Interviewer: The target is the regulatory protein RecX from Chloroflexota: MAQKITALKVQSRNPQRVNVYLDGEFAFGLSRLVAVWLQEGQELNEEKIADLKAEDAHEVAYQRALNLIVRRMRSGAKIQENLRRHGISEEIIASVVERLERSGMIDDKLFAQAWVENRSEFRPRSKRALAYELRQRGIADEVIDHVLAETMPDEAGLAYQAALKYSRKLNQLDWFEFRRKLSGHLARRGFSYDIVIAVVDRVWAELRSNVPSGNNLTDSEVLP

The starting design is a 64-residue minibinder: MKEIIEASRELTKKTAKALYRAVINYQDSGDGDEETAQALVEALYNHDQVVAASIEIEKELLAQ

Backbone model:
Amino acid sequence: MAQKITALKVQSRNPQRVNVYLDGEFAFGLSRLVAVWLQEGQELNEEKIADLKAEDAHEVAYQRALNLIVRRMRSGAKIQENLRRHGISEEIIASVVERLERSGMIDDKLFAQAWVENRSEFRPRSKRALAYELRQRGIADEVIDHVLAETMPDEAGLAYQAALKYSRKLNQLDWFEFRRKLSGHLARRGFSYDIVIAVVDRVWAELRSNVPSGNNLTDSEVLP
Amino acid sequence: MKEIIEASRELTKKTAKALYRAVINYQDSGDGDEETAQALVEALYNHDQVVAASIEIEKELLAQ
Repeated sequence: MAQKITALKVQSRNPQRVNVYLDGEFAFGLSRLVAVWLQEGQELNEEKIADLKAEDAHEVAYQRALNLIVRRMRSGAKIQENLRRHGISEEIIASVVERLERSGMIDDKLFAQAWVENRSEFRPRSKRALAYELRQRGIADEVIDHVLAETMPDEAGLAYQAALKYSRKLNQLDWFEFRRKLSGHLARRGFSYDIVIAVVDRVWAELRSNVPSGNNLTDSEVLP
Repeated sequence: MKEIIEASRELTKKTAKALYRAVINYQDSGDGDEETAQALVEALYNHDQVVAASIEIEKELLAQ
């Protein structure tokens, strides 16, 4: 039995949803994205109506999942848990997760890459510290190790950049106080002892080299 | 055909990564920072548009 679309009305409180009227009466709502191909005067049989409702259910679940990701980074497992709590069938959950994985929104490697790049740019941290943070977010060790190897081939270089930035606060200190403060800063960021020693020595030497007169190199002869 | 689908998926991954970075920046800055909030809204819009286009491209190719 076919019915005719007599009106398509955007919902006043939710412009992303459209109310479909069949044969003069309200019939059902659809996501605007699903409704974009419908026109007044178009006839819909029962099969097409069921298909539209199924498409809408998938789109609603997809938008819920995307909204969760936007508000807070989530693993695929946490997204699936939320969808189950809201009564979404396993068939729709599987379809939504596949779509999100294909689009890169459930991709532990991609998420870990974004995390490491952000921290390296704004808050340089050691591989060890980043691995801990990523584990706290539910990323498997195999993914973490792979991402850190790819994105941080030069951990000493990151420590050096962090040290340069922090050293701007350390002018007019003798070697002992400089080493103590800079080493502490790098250690709190998780860098290993070997990296900390090398980076602190390097930054101190460079400060001496860039100040021709009155540099502090003489203090370097009493390094611990 | 396969090449077009692969290019579309790579673009989608790039915008997803940009969205992840915008979310991280917004959360790190705390509530109320207008610059990171604006960047997050822009990244979300861009990613939504790319995903919508990707879906249309695949529908077109499957219809052939």

Where do they meet?

Designer: On a mostly helical face of RecX. Binder helix 1 lies along target V70, M105 and the stretch from L110 to R119, while helix 2 reaches target L66 and R99. The structures and binding effects here, however plausible, are computed rather than measured.

Interviewer: Each mutant is compared with the parent, the best design so far. Take K17→R + Y20→L. Binder K17 touches target L110 and A114 and pairs with E117. Y20 rests on target I69, M105 and F111, hydrogen-bonding to the M105 backbone. What do you expect?

Designer: Predicted binding is about unchanged, so the parent stays. R17 keeps the salt bridge and touches target Q113. L20 loses the hydrogen bond but covers target M105, L110 and F111, which may compensate.

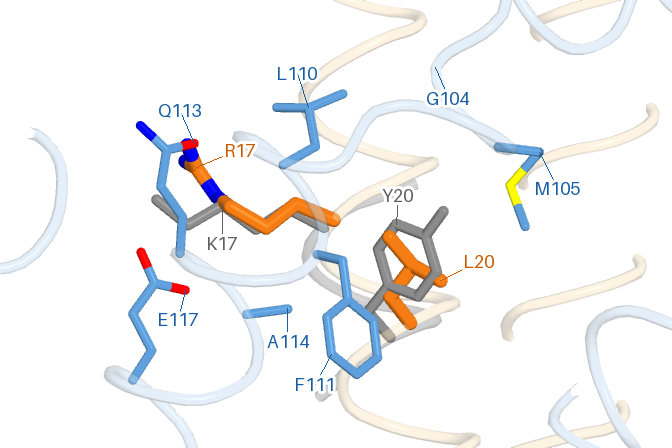
K17→R and Y20→L near target M105, L110 and E117, with old side chains gray, new ones orange and target residues blue. Throughout, dashed lines are the polar contacts of just the one model drawn; only those that persist from model to model count as bonds in the text.

Interviewer: Does Y20→W + V51→D make a better or worse binder? Y20 sits as before, and V51 grazes target Y62, R99 and S103.

Designer: A worse one, by prediction, with no reliable placement. Tryptophan may be too bulky, or aspartate costly to shield from water.

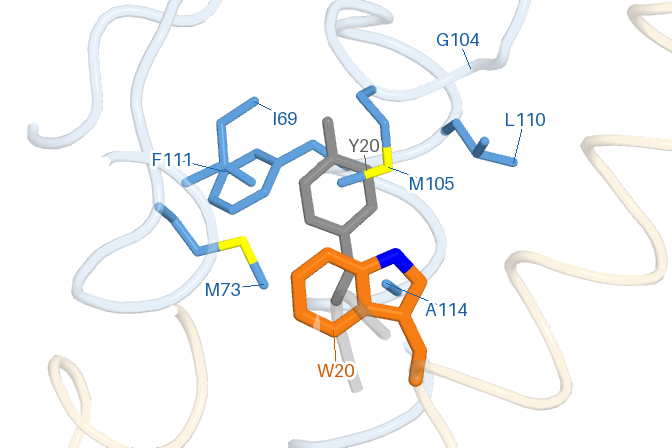
Y20→W laid onto the parent's pose, near target I69, M105 and F111.

Interviewer: Evaluate D28→R + L40→I. D28 forms a salt bridge with target R119, and L40 leans on target V70.

Designer: It is predicted to far outperform the parent, and replaces it. The binder shifts: R28 hydrogen-bonds to target N118, I40 just brushes Q16, and binder K13, K17 and Y20 gain contacts along the target's L110 helix. That reseating may explain the gain, since putting arginine beside target R119 hardly does.

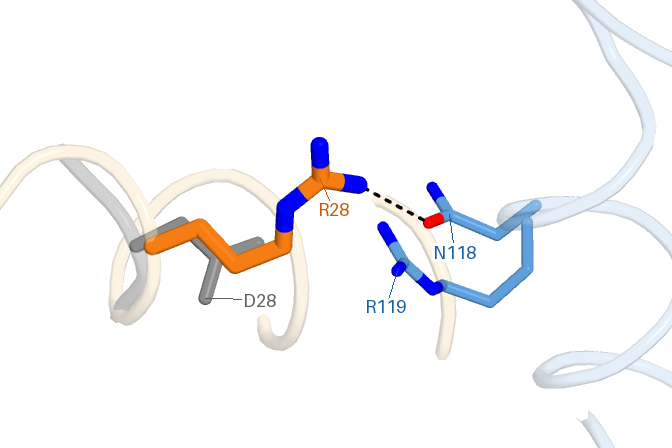
D28→R near target N118 and R119, with the old binder laid onto the new pose.

Interviewer: True or false: L19→D + V41→P + L44→R impairs recognition. L19 contacts target L66 and M105, V41 contacts R32 and L33, and L44 contacts L33 and Y62.

Designer: True, and severely, in the prediction. No convincing complex forms. Charges replace two hydrophobic contacts and proline interrupts a helix, and any of these could be responsible.

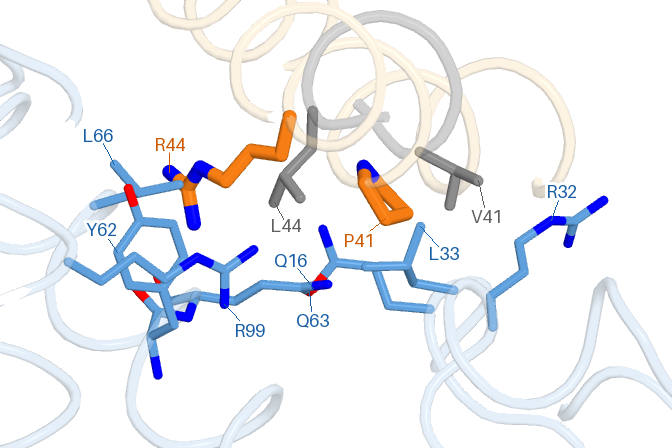
L44→R and V41→P laid onto the parent's pose, near target R32, L33 and Y62.

Interviewer: What is expected of Y20→L + L44→F? Y20 now touches target M105, L110, F111 and A114, and L44 still meets L33 and Y62.

Designer: Much weaker predicted binding, without a dependable pose. L20 is tolerated in the first mutant, so I suspect crowding by F44, though the parent differs.

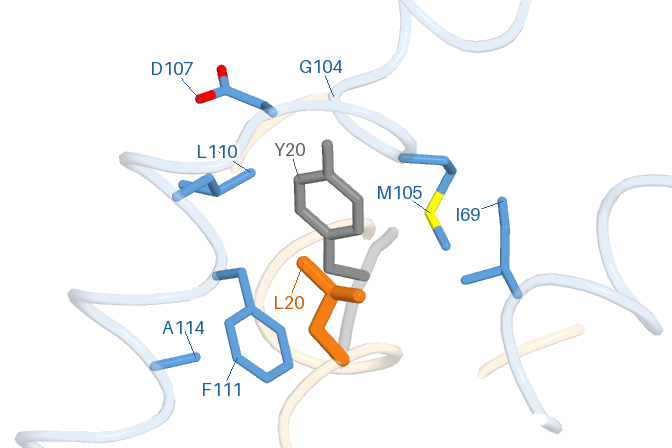
Y20→L beside target M105, L110, F111 and A114.

Interviewer: Is K17→F + D33→H better or worse? K17 lies along target L110, Q113 and A114 and pairs with E117. Binder D33, in the loop, skims target P15.

Designer: Far worse, as modelled, and its placement is uncertain. Phenylalanine cannot form the salt bridge, a plausible cause, though the loop edit may contribute.

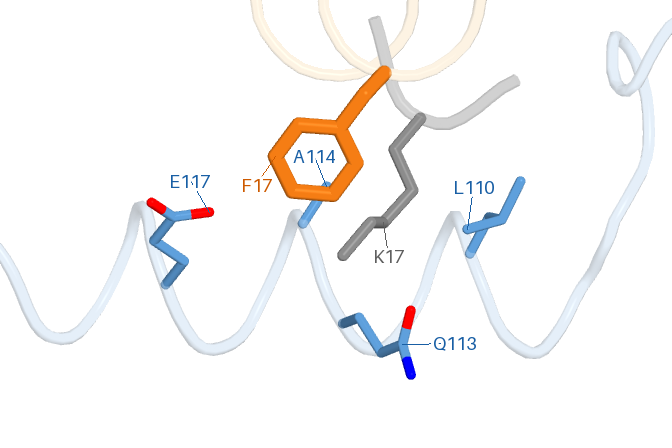
K17→F near target L110, Q113, A114 and E117.

Interviewer: How does I24→L + L44→F compare? I24 nestles against target V70 and W115, and L44 against L33 and Y62.

Designer: It is predicted to fall far below the parent, with no settled pose. Both mutants containing F44 fare badly, hinting that the ring fits poorly, but neither tests it alone.

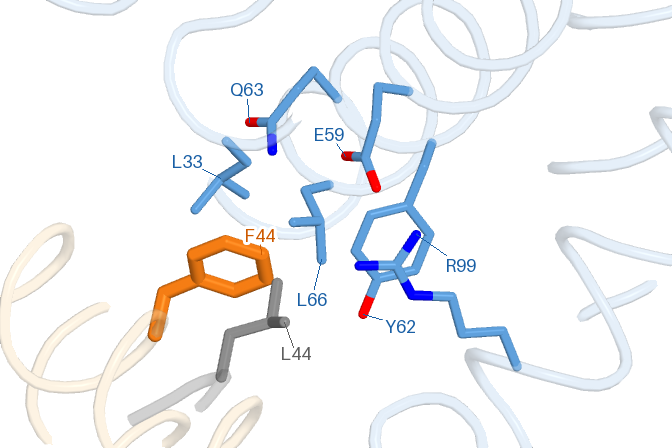
L44→F near target L33, Y62 and L66.

Interviewer: Would A39→L + I40→L impair recognition? A39 has no steady target contact, and I40 only brushes target Q16.

Designer: No, predicted recognition improves, and this becomes the parent. The pose shifts again, with the restored L40 on target V70 and binder A16 and Y20 gaining contacts to G104. L39 has no lasting contact. Leucine favors helices more than isoleucine does, which may help, but the edits cannot be separated.

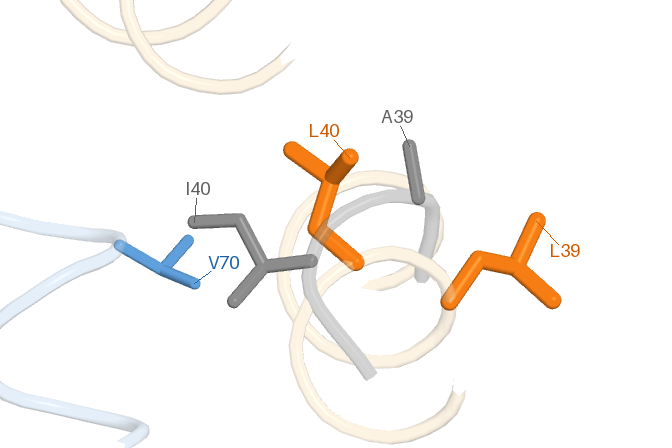
I40→L and A39→L with target V70, the old binder laid onto the new pose.

Interviewer: What do you expect from V41→A + Y45→R? V41 now sits on target L66, N67 and V70. Y45 covers target L33, Y62, Q63 and L66 and hydrogen-bonds to E59.

Designer: Sharply diminished predicted binding. The binder moves, both new residues meet target W37 instead, and Y20 loses hydrogen bonds. Removing that broad hydrophobic cover probably unseats helix 2.

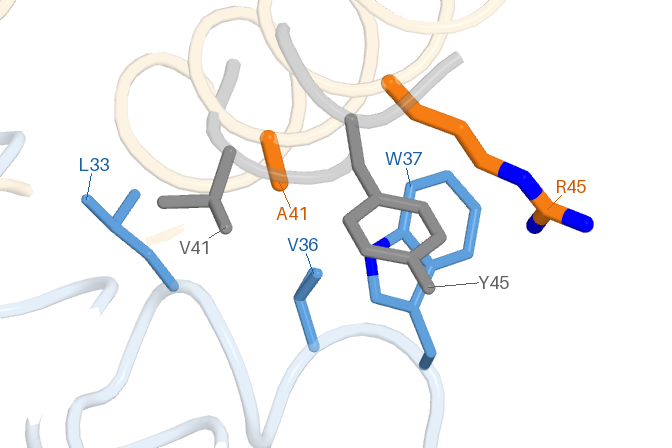
Y45→R and V41→A near target L33, V36 and W37, with the old binder laid onto the new pose.

Interviewer: Better or worse with Y20→A + V23→I + D48→R? Y20 hydrogen-bonds to the target backbone at G104, M105 and D107, and V23 touches V70. D48 hydrogen-bonds to target Y62 and pairs with R99 and R102.

Designer: Much worse, the prediction says, with no trustworthy pose. Alanine probably leaves a cavity, and R48 would face two like charges.

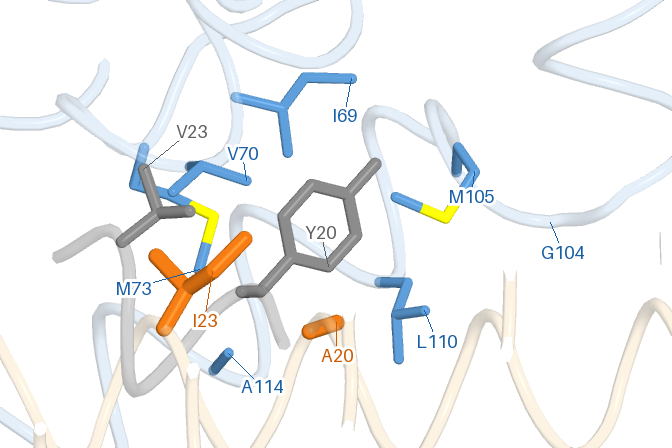
Y20→A and V23→I near target V70, M105 and L110.

Interviewer: Assess A16→K + K17→A. A16 touches target G104, while K17 touches L110 and pairs with E117.

Designer: It is expected to trail the parent badly. K16 reaches target G104 and L110 and pairs with D107, but A17 holds nothing steadily. The new salt bridge apparently cannot replace the old, or lysine crowds position 16.

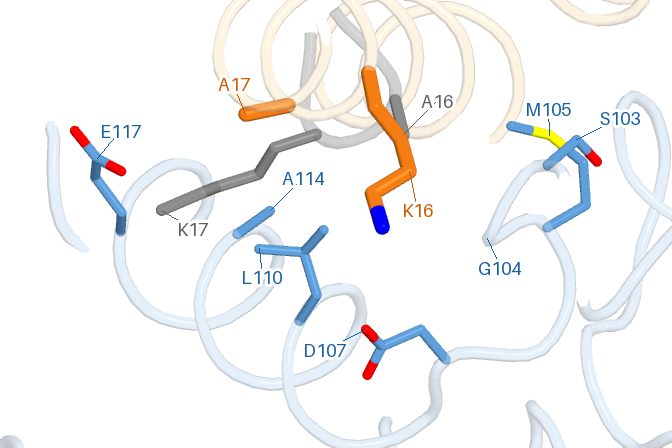
A16→K and K17→A near target G104, D107 and E117.

Interviewer: Suppose I say K17→R + Y20→L + R28→E impairs recognition. K17 and Y20 keep the contacts just described, and R28 lies against target R119.

Designer: Not so: predicted recognition improves, giving a new parent. R17 keeps target E117, and L20 rests on M105 and L110. E28 touches target W115 and forms salt bridges with R72 and R137. The first two edits are neutral in the starting design, which points toward E28 without isolating it. Glutamate may reach partners that the original, shorter aspartate misses.

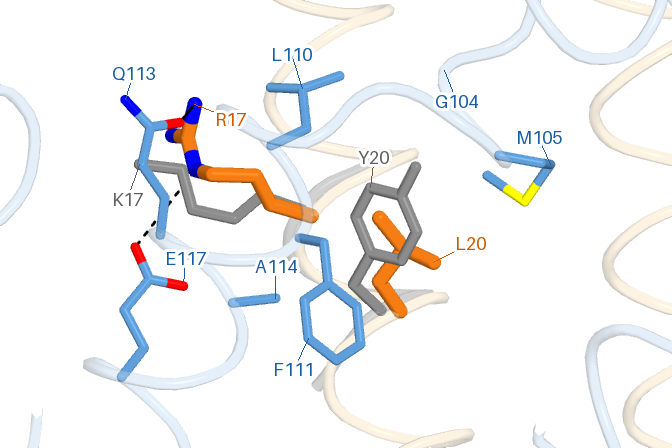
Y20→L and K17→R near target M105, L110, Q113 and E117.

Interviewer: What is the outlook for R21→N + V41→T + L44→V? R21 touches target A114 and pairs with E117. V41 contacts target L66, N67 and V70, and L44 contacts L66 and M105.

Designer: Greatly reduced predicted binding. N21 hydrogen-bonds to target N118, but the salt bridge goes. T41 has no stable contact, V44 barely reaches target Q63, and binder Y45 loses E59 and Y62. Both helices seem to lose their grip.

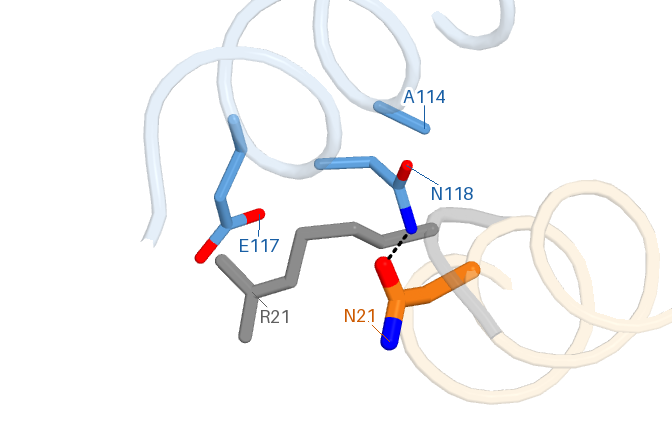
R21→N near target A114, E117 and N118.

Interviewer: Does R17→S + L40→I + D48→K help or hurt? R17 pairs with target E117, L40 touches V70, and D48 pairs with R99 and R102.

Designer: It is predicted to hurt greatly, leaving no credible pose. An earlier parent tolerates I40, so the lost salt bridges and a lysine facing arginines are likelier causes.

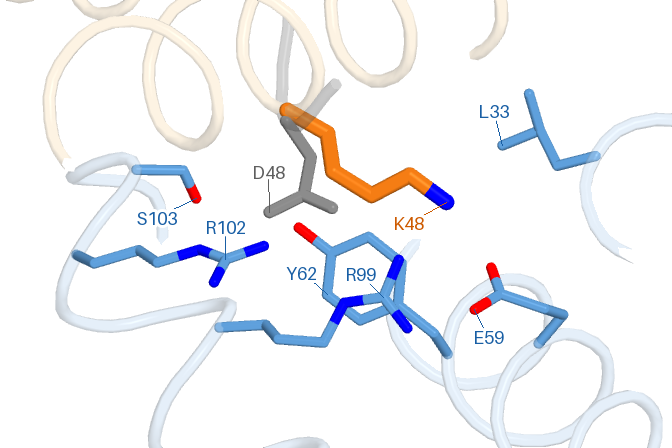
D48→K laid onto the parent's pose, near target Y62, R99 and R102.

Interviewer: Weigh H47→M + V51→S against the parent. H47 rests on target S103 and hydrogen-bonds to its backbone, and V51 touches R102.

Designer: It falls far short in the prediction. Neither replacement keeps a steady contact. Methionine cannot donate that hydrogen bond, and serine is probably too small and polar to stand in for valine.

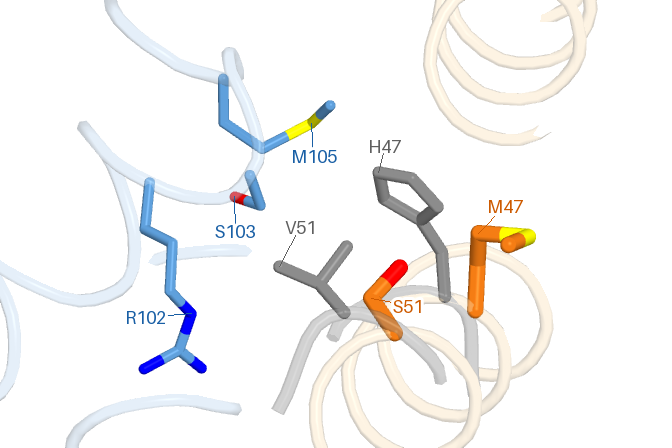
H47→M and V51→S near target R102, S103 and M105.

Interviewer: N25→V + H47→L + D48→I impairs recognition: true? N25 grazes target N118, H47 holds S103, and D48 pairs with R99 and R102.

Designer: True, heavily so by prediction, and no clear pose emerges. These hydrophobic side chains cannot make the hydrogen bond or salt bridges, which likely matters.

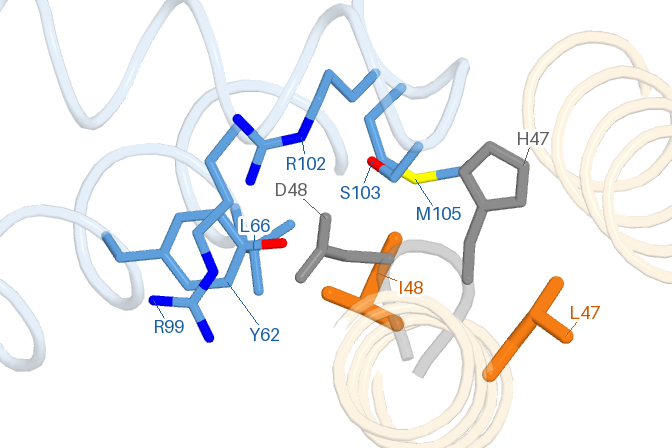
D48→I and H47→L near target Y62, R99, R102 and S103.

Interviewer: Which design is best overall?

Designer: The last parent, predicted to bind far better than the start, with a confidently modelled interface. It carries K17→R + Y20→L + D28→E + A39→L: MKEIIEASRELTKKTARALLRAVINYQESGDGDEETAQLLVEALYNHDQVVAASIEIEKELLAQ

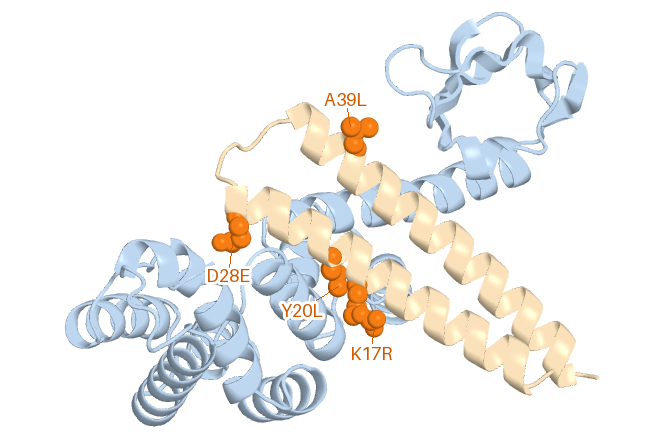
The final complex, with the target pale blue, the binder pale orange and side chains that differ from the start as orange spheres.

Interviewer: What does this target want from a binder?

Designer: The predictions favor a hydrophobic center ringed by matched charges. Binder position 20 takes leucine or tyrosine against target M105 and L110, and I24 meets F111 and W115. Binder L40, V41, L44 and Y45 cover the target patch around Y62, L66 and V70.

Around them, keep positive residues at binder 17 and 21 for target E117, glutamate at 28 for R72 and R137, aspartate at 48 for R99 and R102, and histidine at 47 for the S103 backbone.

Avoid shrinking or charging the hydrophobic center, proline in helix 2, tryptophan at 20, phenylalanine at 44, and removing the charge at 17 or 48. Every mutant combines edits, so these single-position preferences remain inferences.